# Fitting a minibinder to a phosphotransferase system IIA component

A methionine sits in a surface loop of our target, a phosphotransferase system IIA component, offering a flexible, greasy side chain to any partner. The same site includes phenylalanines, a pair of histidines and several acidic residues. We start with a 92-residue helical minibinder and compare each mutant with the best design so far. Every structure and outcome here is predicted by computer, and none is measured.

Target: MFKLFKAKEVSTELAAPITGQFVPLDQVADPVFAQKMAGDGFGVQPTSDTVYSPVSGTITNIFKTKHALGIKTDSGLEILVHIGLDTVELAGKPFEILVEEGQSVSTTTQLAKVDFEMIRESQKAETVLVLVTNMDRVKTLTFEKAADVTVSAAETVGTVITQ

Starting binder: MKIKFFIKALLTYLFGDEEKFLEELKEEAEKEGEEFDEEFAKEILKVFKKLSEKEQYELLKEFADMYIEGKGEEELKKKIKEVKEKLDKEEQ

Here is the predicted structure of the unmutated complex.
Amino acid sequence: MFKLFKAKEVSTELAAPITGQFVPLDQVADPVFAQKMAGDGFGVQPTSDTVYSPVSGTITNIFKTKHALGIKTDSGLEILVHIGLDTVELAGKPFEILVEEGQSVSTTTQLAKVDFEMIRESQKAETVLVLVTNMDRVKTLTFEKAADVTVSAAETVGTVITQ
Amino acid sequence: MKIKFFIKALLTYLFGDEEKFLEELKEEAEKEGEEFDEEFAKEILKVFKKLSEKEQYELLKEFADMYIEGKGEEELKKKIKEVKEKLDKEEQ
């Protein structure tokens, strides 16, 4: 059974952006993200303070409040890295951005150093989210990790097949 | 147009560029066979652009709550009118 549905199908691995515990997206404590309104993906409850790129690509956007960054892969996936929940309210204070717009990155590139103690003290969730925001480009998205499993930064946790 | 289309389109604007807002909203309406109200879409975008990033997130959360509660376009229009009036007062 030859199956030719494979014009322009590209496999892209999604890596954990930070060391911590894997969080399935539907268990994230924010209904916009949990209901996939911003796209599909996963979270990590962090146990470390350095955020890495979950993909190879190019930085497309850094929010003025520094809590989120956009990355575009060569396959055309648009990836959002969103650090914490409701952290836009912290006006950039916890975040030291280590990259700039237009920079090429890989899964070993540090995007940010984060003061998670400040986030906790502000009574905000620390979960780091990785979302594919242009799901029309996605044929399949699979994850190989269960809830609360420990993952390391740069460890592959999922695979996207584009269409 | 359904509230979920505006949520998705505003998130596209927030993470990309404003040209994708109208394109995304039109595509969602066409997929569902709904009429695309370009003037209202442009009004929403004008209001959204005047908001700070924090206010943009707050408005998106309110739209998400409306969607979850099963509210429709009339409640969305009412909310946009309220936000626009508040912004106009702040400019005076």

In the starting model, the binder's first helix lays Ile7 and Leu11 against that methionine, the target's Met37, and Leu14 and Phe15 against the target's Phe63. From the binder's fourth helix, Tyr57 hydrogen-bonds to the target's His67 and His82, while Lys61 forms a salt bridge with the target's Asp86.

## Phe15 to Leu, Glu53 to Ala and Lys54 to Glu

Is this mutant a predicted improvement or regression?

Result: A regression, so we keep the starting design.

Leu15 keeps the target's Leu80 but trades Phe63 for Thr133. Ala53 cannot make the glutamate's hydrogen bonds to the target's Lys64 and Thr65, and Glu54 meets Val88 instead of Glu89. The binder shifts, and its Leu11 leaves the target's Met37. No single swap can be blamed.

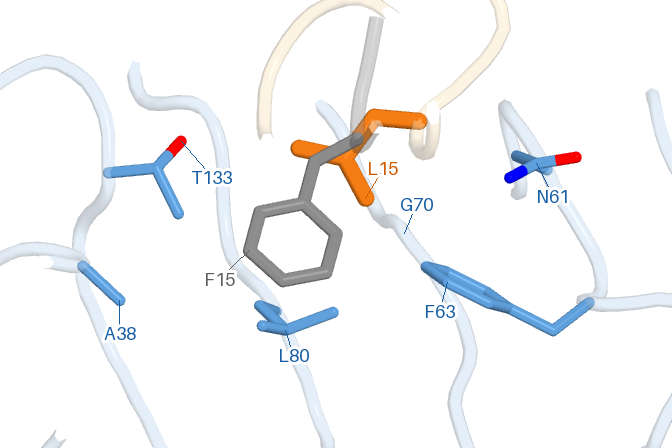
Phe15 to Leu near the target's Phe63, Leu80 and Thr133, with the old side chain gray, the new one orange and target residues blue. In every panel, a dashed line is a polar contact in that particular model; the text goes by what most predictions agree on, which may be fewer bonds.

## Tyr57 to Trp

Would this swap be a gain or a loss for modelled binding?

Result: A loss.

Tyrosine hydrogen-bonds to both target histidines and rests against Val88. Tryptophan only grazes the target's Phe33, His82 and Val88. Its larger ring lacks a hydroxyl, and losing those hydrogen bonds probably explains the drop.

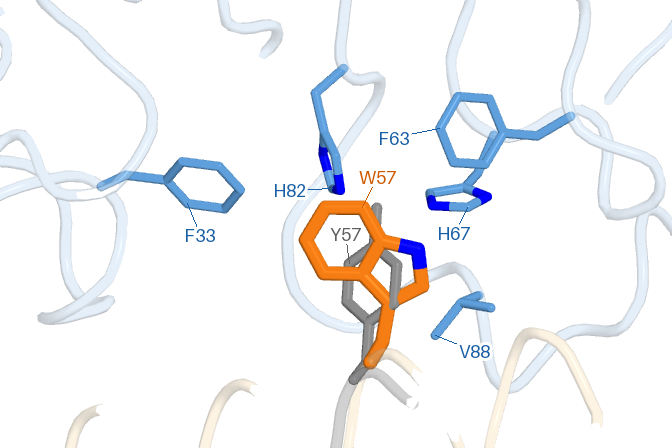
Tyr57 to Trp beside the target's His67, His82 and Val88.

## Leu60 to Met

Is this mutant predicted to strengthen or weaken binding?

Result: Weaken it, by a lot.

Leu60, in the binder's fourth helix, has no lasting contact with the target, yet the mutant cannot be placed reliably. Leucine may support the binder's own fold, though the contacts cannot tell us.

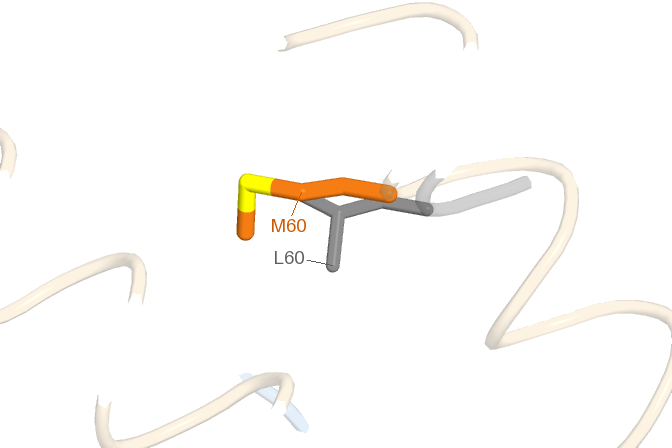
Leu60 to Met, with no target residue close enough to draw.

## Leu14 to Phe

Better, worse or a tie in the prediction?

Result: Worse.

Both side chains lie against the target's Phe63. Pairing aromatic rings can be favorable, but it brings no benefit here, and the contacts leave the decline unexplained.

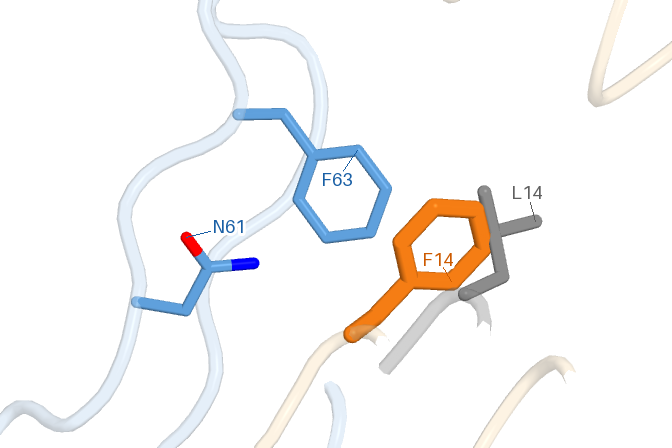
Leu14 to Phe near the target's Asn61 and Phe63.

## Leu11 to Val, Thr12 to Ala and Glu53 to Leu

Do these swaps weaken or strengthen computed binding?

Result: They strengthen it, and this becomes the best design so far.

Val11 still touches the target's Met37 and Ala38, while position 12 stays out of steady contact. Leu53 gives up the glutamate's hydrogen bonds and nestles against the target's Phe63 and Val88. The binder shifts, bringing its Lys8 onto the target's Met37 and its Ala64 onto Pro31 and Val32. Better hydrophobic packing is a plausible reason, but the three swaps share the credit.

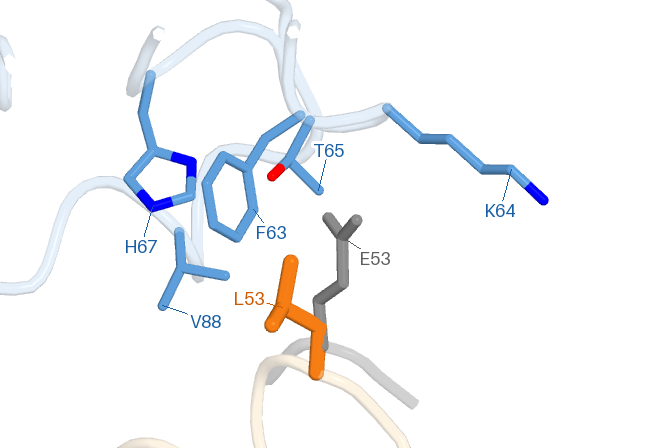
Glu53 to Leu among the target's Phe63, Lys64, Thr65 and Val88.

## Leu14 to Met

If we introduce this swap, does predicted binding go down?

Result: Yes, it drops.

Either residue now just brushes the target's Phe63. The binder's Lys61 gains a salt bridge with the target's Asp30, but its Phe15 loses Ala38 and its Ala64 loses Val32. As with phenylalanine, the replacement may simply fit less well than leucine.

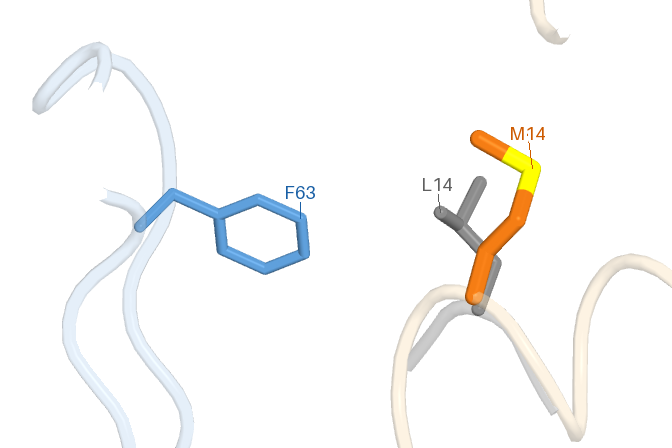
Leu14 to Met beside the target's Phe63.

## Tyr57 to Thr

Is the modelled mutant an improvement or a regression?

Result: A large regression.

Threonine has a hydroxyl but is probably too short to deliver it to the target's histidines. Both hydrogen bonds vanish, leaving a faint touch on the target's Val88, and the binder's Phe15 loses the target's Ala38.

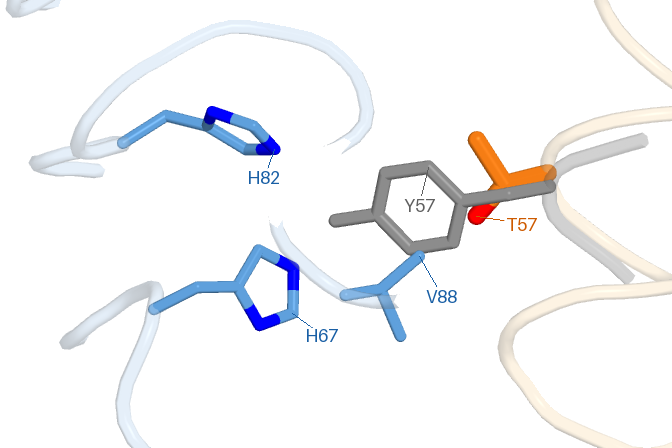
Tyr57 to Thr near the target's His67, His82 and Val88.

## Ile7 to Tyr

Would we expect a gain or a loss in binding?

Result: A heavy loss.

Ile7 sits against the target's Met37, a natural hydrophobic pairing. With tyrosine, no trustworthy binding position emerges, perhaps because the ring needs more room than this spot offers.

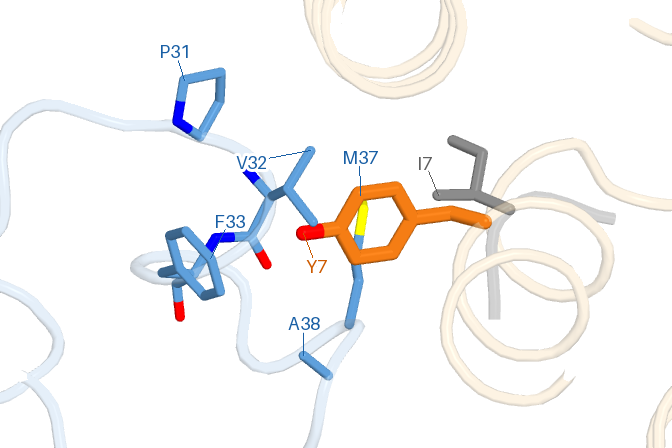
Ile7 to Tyr, laid onto the earlier pose, near the target's Val32, Phe33 and Met37.

## Tyr57 to Lys

Is this swap predicted to strengthen or weaken binding?

Result: Weaken it sharply.

The binder adopts a different pose, in which Lys57 has no stable target contact. All three replacements lose the histidine hydrogen bonds, suggesting that this spot needs a hydroxyl held out on a rigid ring.

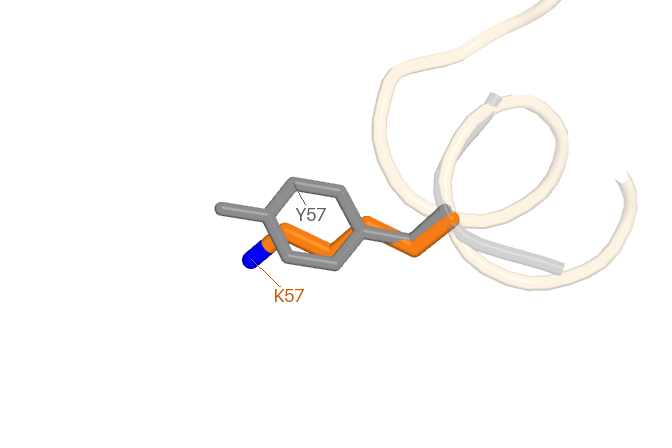
Tyr57 to Lys, with the old binder laid onto the new pose and no target residue close enough to draw.

## Lys8 to Ile

How does the prediction come out: better, worse or a tie?

Result: Better, so Ile8 is carried forward.

Both residues touch the target's Met37. Isoleucine likely suits that greasy neighbor better because it offers a hydrocarbon surface with no charge to keep in water.

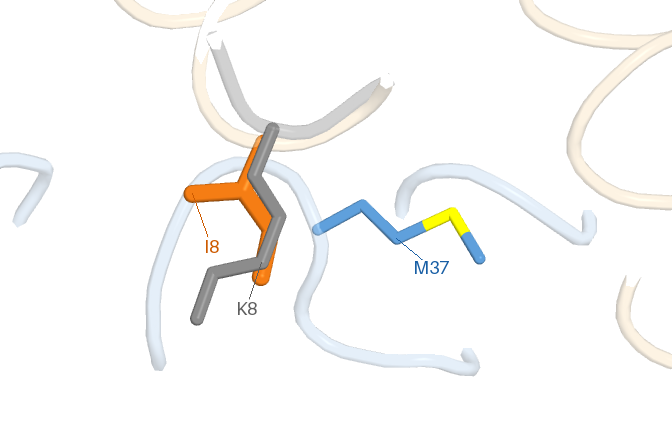
Lys8 to Ile against the target's Met37.

## Phe36 to Leu

Does this swap weaken or strengthen modelled binding?

Result: It strengthens it, and Leu36 joins the best design so far.

This position lies in a binder loop, and neither residue holds a target contact. The interface does not explain the gain, which may arise within the binder itself.

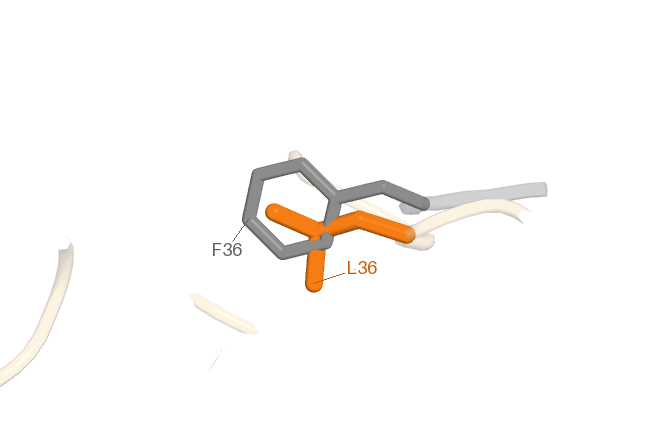
Phe36 to Leu, with no target residue near enough to show.

## Ile8 to Val

If we make this swap, does computed binding fall?

Result: No, it holds about steady, and we keep Ile8.

Valine is one carbon smaller and still reaches the target's Met37. Either branched hydrophobic side chain seems sufficient.

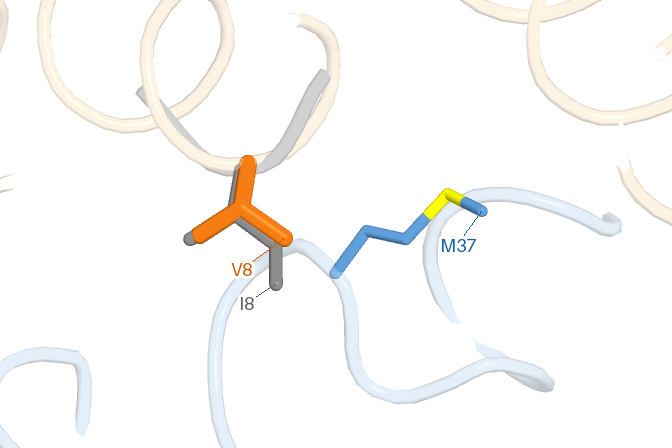
Ile8 to Val beside the target's Met37.

## Lys4 to Arg, Leu53 to Arg and Glu58 to Met

Is this combination a predicted improvement or regression?

Result: A severe regression.

Beforehand, Lys4 skims the target's Gln35 and Met37, Leu53 touches Phe63 and Val88, and Glu58 sits near the like-charged Glu89. Afterward, the binder's placement is too uncertain to read contacts from, and this mutant alone cannot show which swap is responsible.

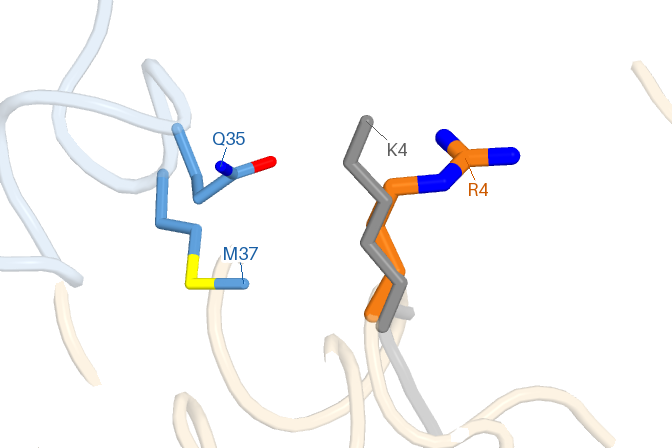
Lys4 to Arg, laid onto the earlier pose, near the target's Gln35 and Met37.

## Glu58 to Arg

Would this be a gain or a loss for predicted binding?

Result: Neither, so Glu58 stays.

Arginine turns a like-charge encounter with the target's Glu89 into a salt bridge, and the binder's Lys54 picks up the target's Val88. Water may screen these charges enough that the pairing matters little.

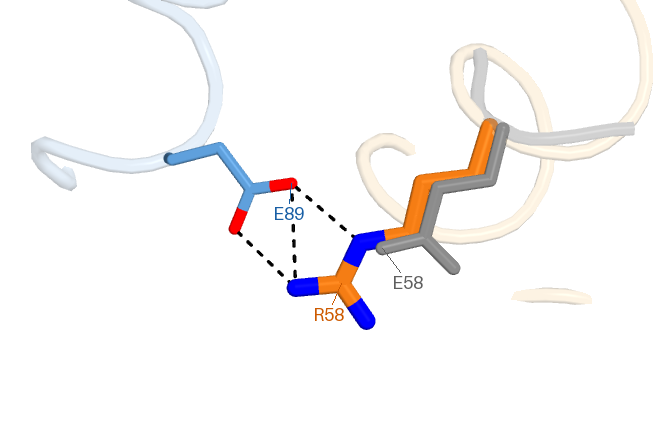
Glu58 to Arg beside the target's Glu89.

## Leu53 to Arg

Is this swap alone expected to strengthen or weaken binding?

Result: Weaken it greatly.

Arginine keeps the target's Val88 but loses Phe63. A long, positively charged side chain seems a poor match for this hydrophobic patch, and it could account for the preceding triple mutant's decline.

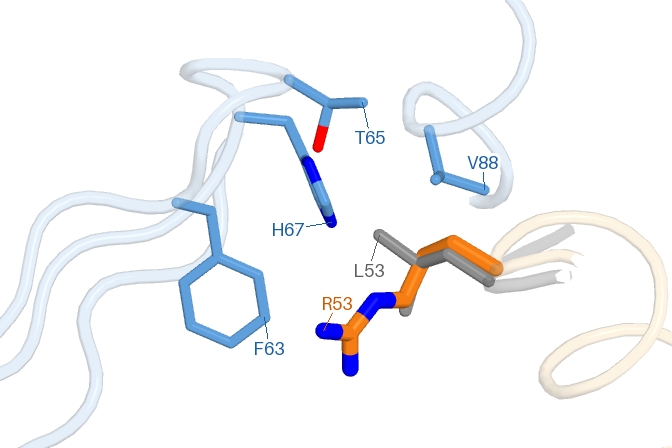
Leu53 to Arg among the target's Phe63, Thr65, His67 and Val88.

## Glu27 to Lys

Is the computed outcome better, worse or a tie?

Result: A tie, so Glu27 stays.

In the binder's second helix, Glu27 lies near the target's negatively charged Asp136. Lysine forms a salt bridge there, but again the charge pairing brings no clear benefit.

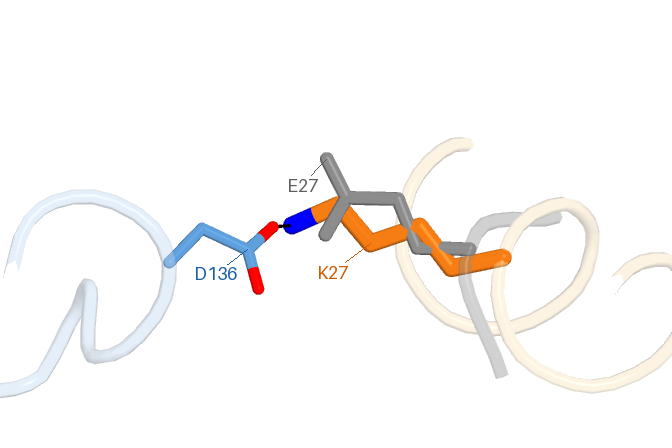
Glu27 to Lys beside the target's Asp136.

## Ile8 to His, Phe15 to Met and Ala64 to Glu

Do these swaps weaken or strengthen predicted binding?

Result: They weaken it drastically.

Ile8 had touched the target's Met37, Phe15 had nestled among Phe33, Ala38, Phe63, Leu80 and His82, and Ala64 had met Pro31, Val32 and Met37. The mutant has no dependable pose. Adding polar groups to greasy patches or removing the ring could each hurt, but their effects cannot be separated.

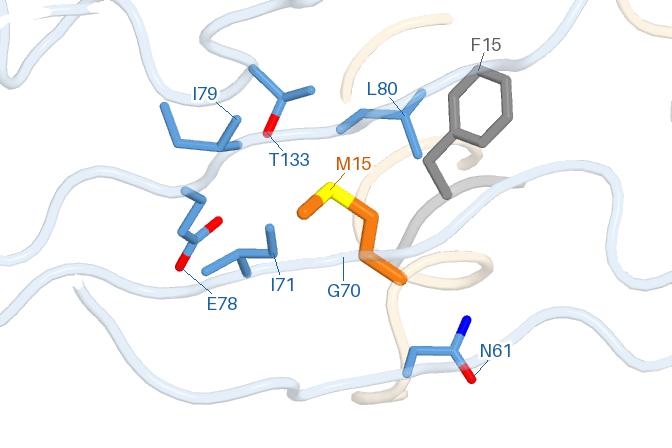
Phe15 to Met near the target's Glu78, Leu80 and Thr133.

## What this target wants

The best design overall carries Lys8 to Ile, Leu11 to Val, Thr12 to Ala, Phe36 to Leu and Glu53 to Leu. It is predicted to bind far better than the start, with a confidently modelled interface.

Final binder: MKIKFFIIALVAYLFGDEEKFLEELKEEAEKEGEELDEEFAKEILKVFKKLSLKEQYELLKEFADMYIEGKGEEELKKKIKEVKEKLDKEEQ

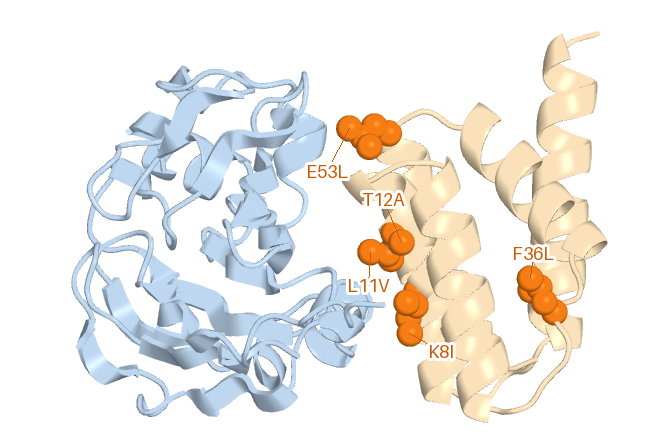
The final complex, with the target pale blue, the binder pale orange and side chains changed from the start as orange spheres.

The predictions favor hydrophobic cover for the target's Met37, supplied by the binder's Ile7, Ile8, Val11, Ala64 and Tyr67, with valine serving equally at position 8. They favor Tyr57 for hydrogen bonds to the target's His67 and His82, and Leu53 against the target's Phe63 and Val88. The binder's Phe15 has broad hydrophobic contacts, though it is never swapped alone. Leucine is also preferred at binder positions 14, 36 and 60, for reasons the contacts leave unclear.

The final model has salt bridges from the binder's Lys20 and Lys61 to the target's Glu78 and Asp86, respectively, but adding others at binder position 27 or 58 makes little difference. The predictions argue most strongly against replacing the binder's Tyr57, or giving it a bulky ring at position 7, arginine at 53 or methionine at 60.